Target, the thiamine biosynthesis protein ThiS from Spirochaetota: MRLKMNIKVNGEIIEIEENLSLIQFLQNKNIPEKKIIIEKNKTILSDLNAFLKEGDVLEIIRLVGGG

Starting binder, a nanobody: QVQLVESGGGLVQAGDSLRLSCAASGRTDDILLRAWFRQAPGKEREFVAAILWSAGITYYADSVRGRFTISKDNAKNTVNLRMNSLKSEDTAIYYCAAITRGGLKDIEDPESYPYWGQGTQVTVSS

The predicted pose of the binder on its target:
Amino acid sequence: MRLKMNIKVNGEIIEIEENLSLIQFLQNKNIPEKKIIIEKNKTILSDLNAFLKEGDVLEIIRLVGGG
Amino acid sequence: QVQLVESGGGLVQAGDSLRLSCAASGRTDDILLRAWFRQAPGKEREFVAAILWSAGITYYADSVRGRFTISKDNAKNTVNLRMNSLKSEDTAIYYCAAITRGGLKDIEDPESYPYWGQGTQVTVSS
């Protein structure tokens, strides 16, 4: 049985598997890692291999607008 | 909840410099991004520059990169735009805008910004 945890992404609570990395989360949600900035818990997160944990708050910002 | 007030607009000649300021008040702790947009007569409002408030990371539209500088003053809760080498094409109303945390965020899309100032006119004569 895989353990689950909750994170908040752009204001929405999402249930994910424990020990999921940021890059795995982006891939699972089909979010391209190019041209984004991620703030985790009010700190810029530059390492996409960093692991997410219960209660993390992510703000995902797209840098390239409608083109 | 958040009030933004621009200042510093005016009439200048091509080649001149000008500095805009935007002071924030109210519940500003939750501001993620502050930005400048501009709207020239007959055109849509367009992105100029943005700064991520926590880290000071800046982003610029191609048309102003190298000429304009966005900066923050945490003590005065103010975002600034220094505009060098102004051209007649820079003539516009300049708006300060802010995004708080939560919700959809596209840095260049005005629809992502819930808070706006009143705008300040910049006119560049040749």
């Amino acid at each position: 049985m895989r353990l689950k945890m909750n994170i908040k992404v752009n204001g929405e609570i999402i249930e994910i598997e424990e020990n999921l990395s940021l890059i795995q989360f982006l891939q699972n949600k089909n979010i391209p890692e190019k041209k984004i900035i991620i703030e985790k818990n009010k700190t810029i997160l530059s390492d996409l291999n960093a692991f997410l944990k219960e209660g993390d708050v992510l703000e995902i910002i797209r840098l390239v607008g409608g083109g | 909840q958040v009030q933004l007030v621009e200042s510093g607009g005016g009439l200048v000649q091509a080649g001149d410099s000008l500095r805009l300021s935007c002071a924030a008040s109210g519940r500003t702790d939750d501001i993620l991004l502050r930005a400048w947009f501009r709207q020239a007569p007959g055109k849509e409002r367009e992105f100029v520059a943005a700064i991520l408030w926590s880290a000071g990371i800046t982003y610029y539209a191609d048309s102003v990169r190298g000429r304009f500088t966005i900066s923050k003053d945490n003590a005065k809760n103010t975002v600034n735009l220094r505009m060098n080498s102004l051209k007649s094409e820079d003539t516009a109303i300049y708006y300060c805008a802010a995004i708080t945390r939560g919700g959809l965020k596209d840095i260049e899309d005005p629809e992502s910004y819930p808070y706006w100032g009143q705008g300040t006119q910049v006119t560049v004569s040749s």

The site on ThiS combines a hydrophobic surface (Ile37, Ile44, Ile61, Leu63, Val64) with polar and charged residues (Asn10, Glu39, Lys42, Thr43, Glu59, Arg62). The nanobody's CDR1 rests against target Ile61, CDR2 covers Ile44, and CDR3 forms salt bridges with Glu39, Glu59 and Arg62 while pairing with the backbone of Arg62. Numbering is sequential along each chain and follows no antibody scheme.

All structures here are computed models, and every outcome is predicted from them rather than measured. Each round modifies the working design, the best so far, and its substitutions are carried forward only where stated.

## Round 1: positions 105 and 106

Changing lysine 105 to serine and aspartate 106 to valine is expected to enhance affinity, and both substitutions are kept. Salt bridges to target Glu59 and Arg62 disappear, but Val106 lies against Arg62, Val64 and Gly65. Binder Ile107 also reaches target Ile61, and binder Glu108 pairs with the backbone of Leu63. A closer fit along this stretch seems to outweigh the lost charge pairs.

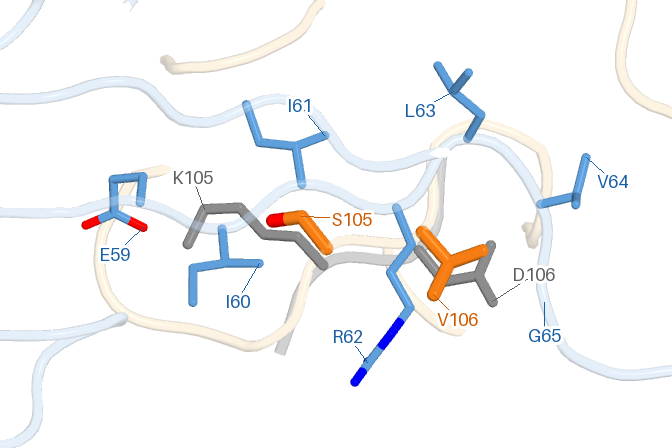
Lysine 105 to serine and aspartate 106 to valine beside target Glu59 through Gly65, with old side chains gray, new ones orange and target residues blue. These views use one predicted model apiece and draw its polar contacts as dashes; the description keeps to bonds found in a majority of the models.

## Round 2: positions 55 and 100

With alanine 55 to serine and threonine 100 to arginine, predicted affinity decreases. Ala55 sits against target Ile44, whereas Ser55 only grazes it, and binder Leu52 loses it too. Position 100 makes no lasting contact in either form, so a hydroxyl beside a hydrophobic side chain is the likelier problem.

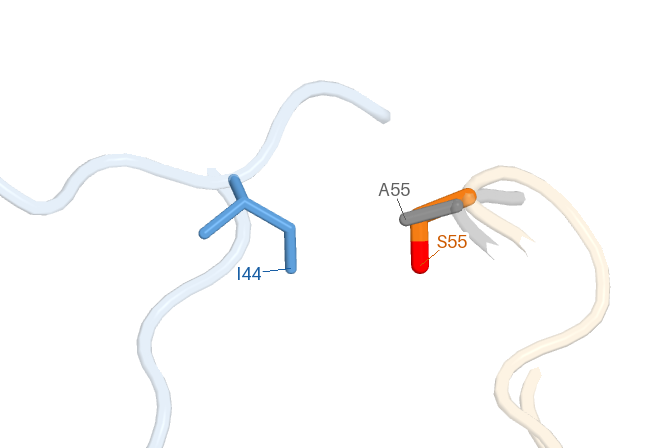
Alanine 55 to serine beside target Ile44.

## Round 3: positions 101, 107 and 108

Arginine 101 to aspartate, isoleucine 107 to leucine and glutamate 108 to threonine are together expected to reduce affinity sharply. The binder cannot be placed reliably, so its new contacts are unknown. Arg101 forms a salt bridge with target Glu39 and lies against Glu59, and an aspartate might repel both.

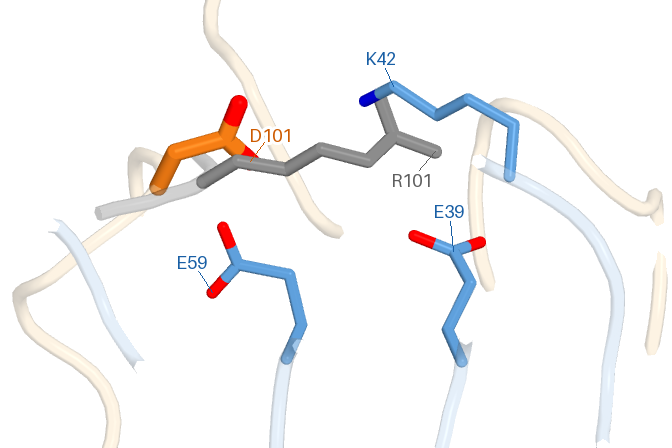
Arginine 101 to aspartate with target Glu39, Lys42 and Glu59.

## Round 4: positions 57, 104 and 108

The combination of isoleucine 57 to phenylalanine, leucine 104 to glutamate and glutamate 108 to threonine is expected to help, and it joins the working design. Where Ile57 meets only target Ile44, the larger ring also reaches Ile37 and Leu63. Thr108 keeps the backbone pairing with target Leu63 and adds a side-chain hydrogen bond to that backbone. Either could explain the gain, while position 104 stays peripheral.

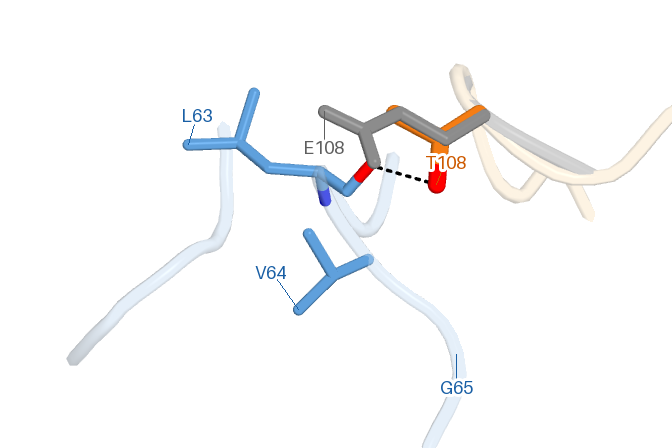
Glutamate 108 to threonine beside target Leu63, Val64 and Gly65.

## Round 5: positions 105 and 108

Changing serine 105 to aspartate and threonine 108 to serine is expected to hurt. The binder shifts, and Asp105 leaves target Ile61 to bond with the backbone of Val64 and Gly65. Ser108 loses the threonine's hydrogen bonds to target Leu63, and the new polar contacts apparently do not compensate.

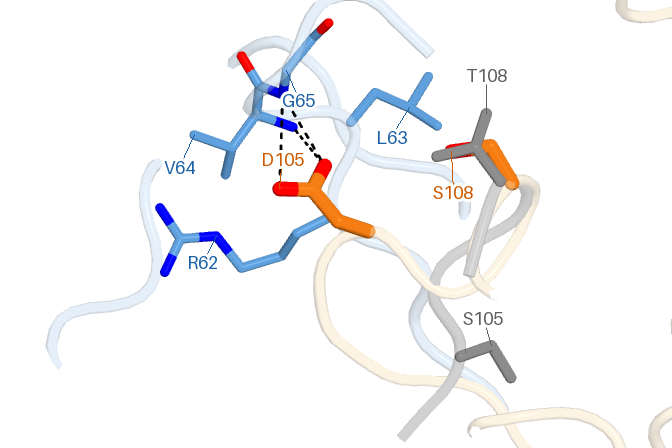
Serine 105 to aspartate and threonine 108 to serine near target Arg62 through Gly65, with the old binder laid onto the new pose.

## Round 6: positions 32 and 108

After leucine 32 to glycine and threonine 108 to asparagine, predicted affinity decreases steeply. Glycine has no side chain to replace the leucine against target Glu59 and Ile61, and Asn108 bonds to the backbone of Val64 instead of Leu63. Binder Ile107 also leaves Ile61, suggesting that poorer cover of this hydrophobic residue contributes.

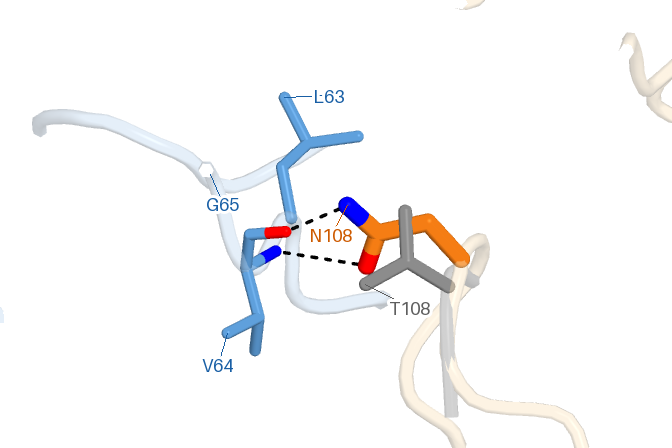
Threonine 108 to asparagine beside target Leu63, Val64 and Gly65.

## Round 7: positions 57 and 103

Phenylalanine 57 to tryptophan and glycine 103 to lysine leave predicted affinity about the same, and the working design stands. Trp57 covers target Ile37, Ile44 and Leu63 as phenylalanine does, while Lys103 loses the backbone hydrogen bond to target Asn10. Both substitutions may be neutral, or their effects may cancel.

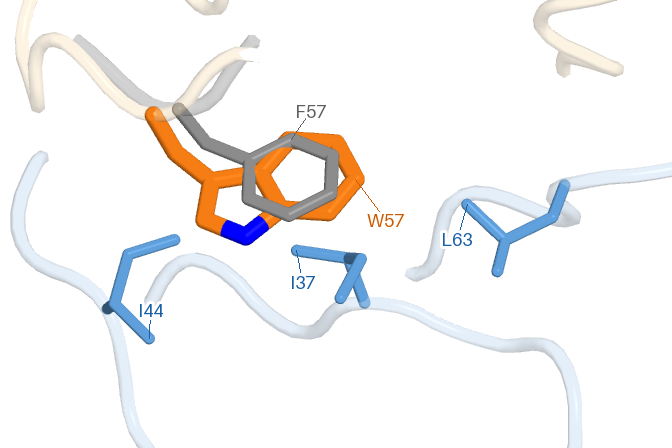
Phenylalanine 57 to tryptophan among target Ile37, Ile44 and Leu63.

## Round 8: positions 57, 102 and 105

Phenylalanine 57 to aspartate, glycine 102 to alanine and serine 105 to lysine are expected to reduce affinity greatly. Asp57 gives up nearly all the ring's hydrophobic contact, and Ala102 loses the backbone hydrogen bond to target Glu59. Lys105 regains its salt bridge to that glutamate and bonds to target Asn10, which appears insufficient to offset the losses.

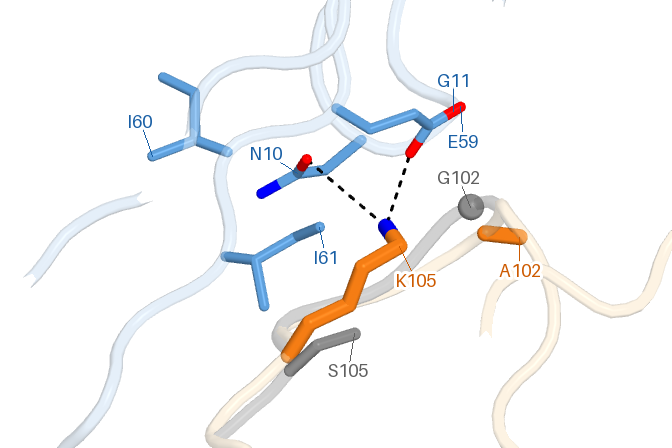
Serine 105 to lysine and glycine 102 to alanine near target Asn10, Glu59 and Ile61.

## Round 9: positions 32 and 105

With leucine 32 to isoleucine and serine 105 to asparagine, predicted affinity decreases sharply. Ile32, branched closer to the backbone, keeps target Glu59 but misses Ile61. Asn105 retains the serine's contacts and adds a hydrogen bond to Glu59. Shape at position 32 may matter, though the contacts hardly explain so large a drop.

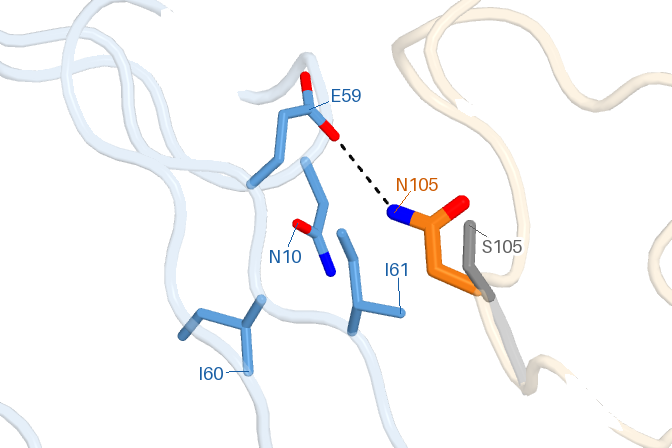
Serine 105 to asparagine near target Asn10, Glu59 and Ile61.

## Round 10: positions 106 and 107

Changing valine 106 to serine and isoleucine 107 to threonine is expected to hurt badly. Ser106 loses target Val64 and Thr107 loses target Ile61, although its backbone bond to Arg62 survives. This stretch seems to need nonpolar side chains as well as backbone pairing.

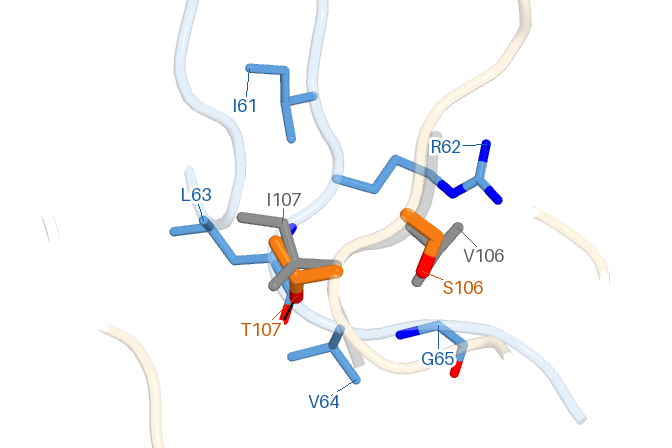
Isoleucine 107 to threonine and valine 106 to serine along target Ile61 through Gly65.

## Round 11: positions 59, 102 and 107

Binder tyrosine 59 to asparagine, glycine 102 to serine and isoleucine 107 to valine are expected to reduce affinity. The smaller Asn59 scarcely reaches target Leu63, Val107 falls short of Ile61, and Ser102 loses the backbone bond to target Glu59. Any of these may outweigh a new salt bridge from binder Arg101 to that glutamate.

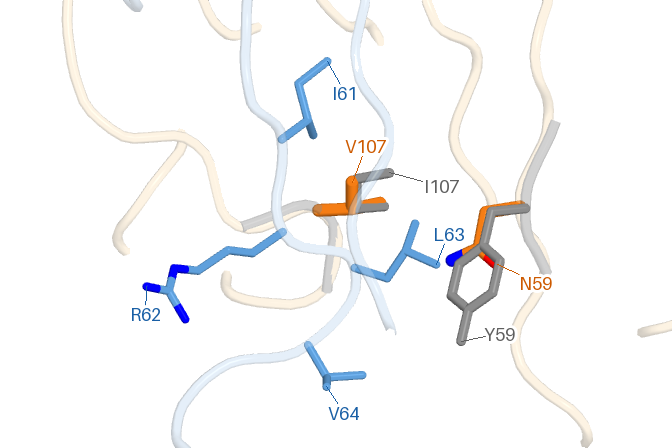
Isoleucine 107 to valine and tyrosine 59 to asparagine beside target Ile61 through Val64.

## Round 12: positions 55 and 103

On changing alanine 55 to asparagine and glycine 103 to histidine, predicted affinity decreases. Ala55 touches target Thr43 and Ile44, but Asn55 keeps only the latter. His103 loses the backbone bond to target Asn10. That bond is lost at no net cost in round 7, which casts some suspicion on Asn55.

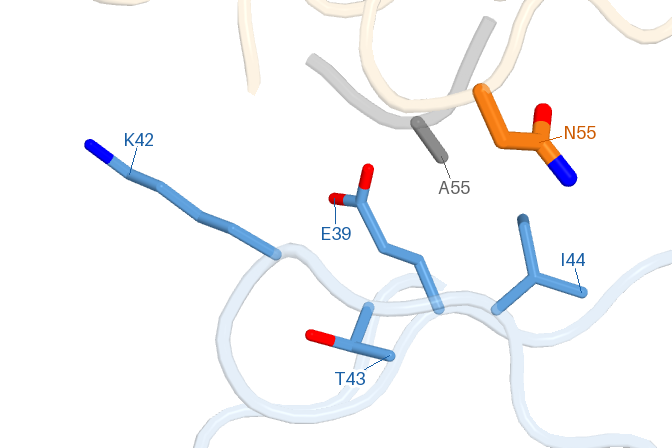
Alanine 55 to asparagine near target Glu39, Lys42, Thr43 and Ile44.

## Round 13: positions 34, 101 and 107

Arginine 34 to methionine, arginine 101 to proline and isoleucine 107 to leucine are expected to hurt. Position 34 has no persistent target contact before or after, and Leu107 preserves the isoleucine's contacts. Pro101 is the most plausible cause, since it gives up the salt bridge to target Glu39 and the contact with Lys42.

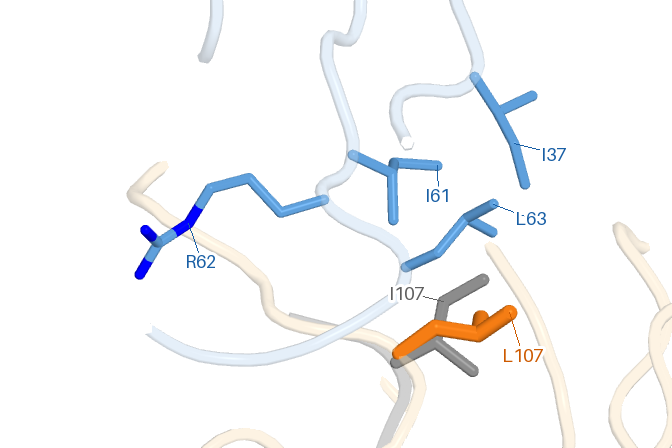
Isoleucine 107 to leucine with target Ile37, Ile61, Arg62 and Leu63.

## Round 14: positions 55 and 101

With alanine 55 to valine and arginine 101 to leucine, predicted affinity decreases. Val55 adds contact with target Glu39, while Leu101 still touches Glu59 but cannot form the salt bridge. Placing nonpolar bulk beside Glu39 while removing its positive partner is probably unfavorable.

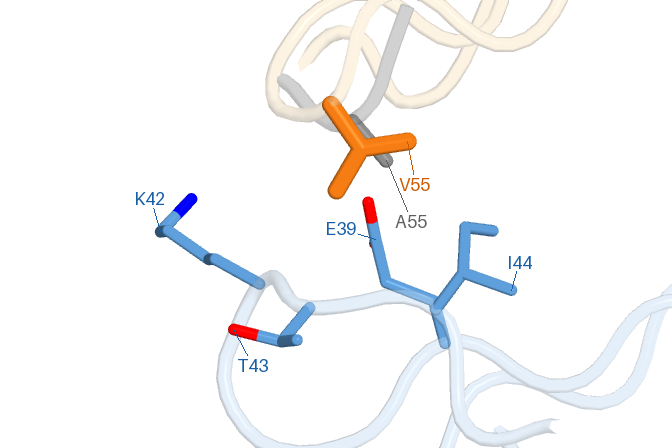
Alanine 55 to valine near target Glu39, Lys42, Thr43 and Ile44.

## Round 15: positions 32 and 59

Changing the binder's leucine 32 to glutamine and tyrosine 59 to glutamate is expected to reduce affinity. Gln32 keeps target Ile61 but loses target Glu59, and the new glutamate does not replace the tyrosine ring against Leu63. Both substitutions add polarity where nonpolar contact seems preferred.

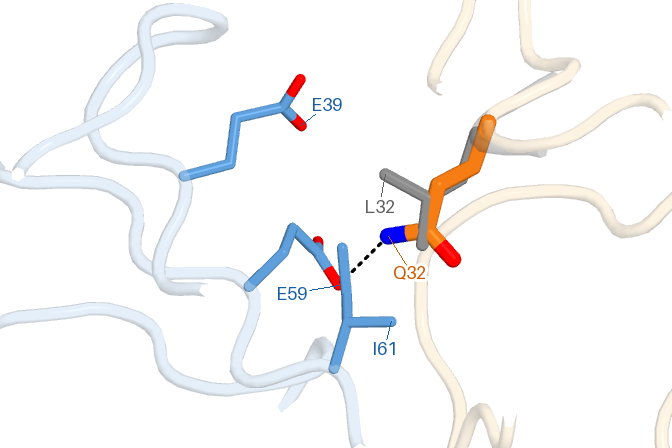
Leucine 32 to glutamine near target Glu39, Glu59 and Ile61.

## Round 16: positions 32, 103 and 105

After leucine 32 to valine, glycine 103 to leucine and serine 105 to proline, predicted affinity decreases greatly. The shorter Val32 only brushes target Glu59 and Ile61, and Leu103 loses the backbone bond to Asn10. Pro105 keeps the serine's contacts, but binder Arg101 loses its salt bridge, so the disturbance appears to spread beyond the substituted positions.

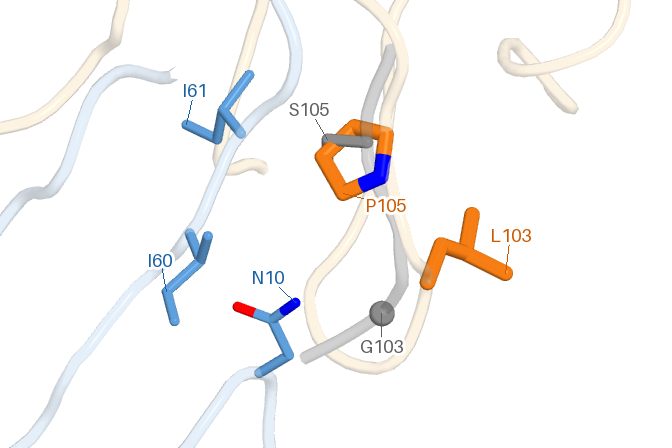
Serine 105 to proline and glycine 103 to leucine near target Asn10, Ile60 and Ile61.

## Round 17: positions 32 and 52

Leucine 32 to phenylalanine and leucine 52 to glycine are expected to hurt severely. Phe32 retains target Glu59 and Ile61, but Gly52 loses Ile61, and binder Arg101 no longer pairs with target Glu39. A gap at 52, extra bulk at 32, or both may be responsible.

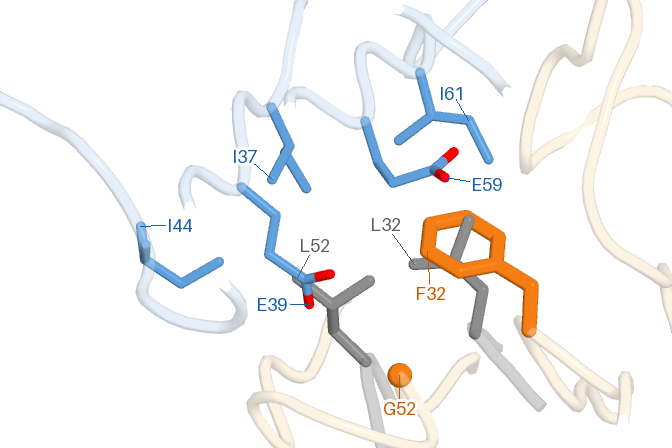
Leucine 32 to phenylalanine and leucine 52 to glycine near target Ile37, Glu39, Ile44, Glu59 and Ile61.

## Round 18: positions 100 and 107

With threonine 100 to arginine and isoleucine 107 to leucine, predicted affinity increases, and both substitutions are kept. Like isoleucine, Leu107 meets target Ile61 and Leu63 and bonds to the backbone of Arg62. Binder Thr108 now also rests against Leu63, while Arg100 makes no lasting contact. A subtly better fit is possible, but the contacts do not settle the cause. The result suggests that the losses in rounds 2, 3 and 13 come from the accompanying substitutions.

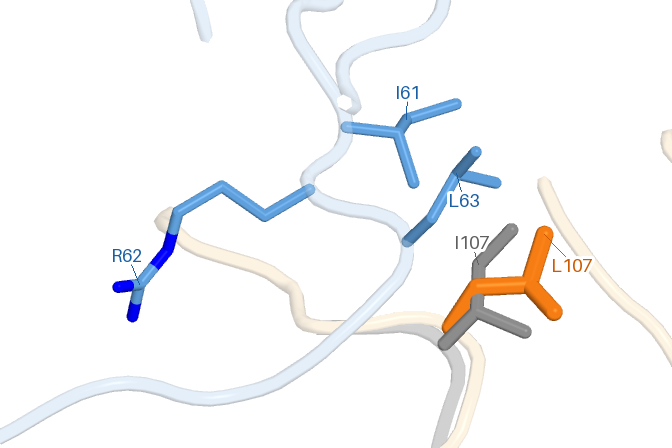
Isoleucine 107 to leucine beside target Ile61, Arg62 and Leu63.

## What this target wants

The round 18 design is the best overall, with predicted affinity far above that of the start. It carries Phe57, Arg100, Glu104, Ser105, Val106, Leu107 and Thr108.

Final binder: QVQLVESGGGLVQAGDSLRLSCAASGRTDDILLRAWFRQAPGKEREFVAAILWSAGFTYYADSVRGRFTISKDNAKNTVNLRMNSLKSEDTAIYYCAAIRRGGESVLTDPESYPYWGQGTQVTVSS

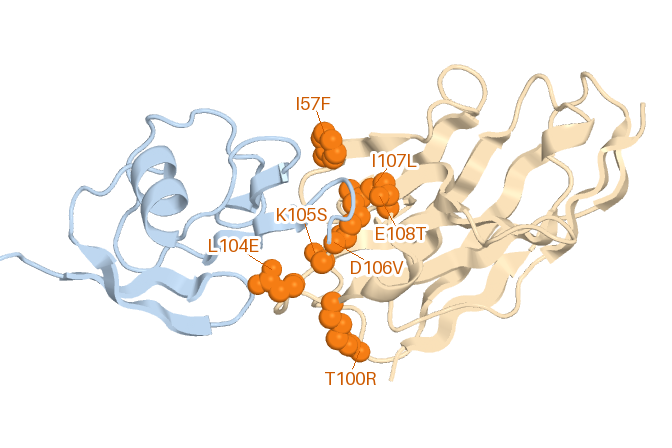
The whole final complex, with the target pale blue, the binder pale orange and side chains that differ from the start as orange spheres.

Because the substitutions come in groups, preferences at single positions are inferences. The predictions favor a CDR3 that pairs with the backbone of target Arg62 and Leu63 and covers the neighboring hydrophobic side chains, with a small serine at 105, valine at 106, leucine at 107 and threonine at 108. Binder Arg101 supplies the salt bridge to target Glu39, and glycines at 102 and 103 preserve backbone bonds to Glu59 and Asn10, although 103 may tolerate lysine.

In the other binder loops, the predictions favor leucines at 32 and 52 over target Ile61, alanine at 55 against Thr43 and Ile44, an aromatic ring at 57 over Ile37 and Ile44, and tyrosine at 59 against Leu63. They disfavor designs that shorten these side chains or make them more polar, remove Arg101, or enlarge positions 55, 102 or 105. An added salt bridge or hydrogen bond is not expected to make up for lost hydrophobic fit at this site.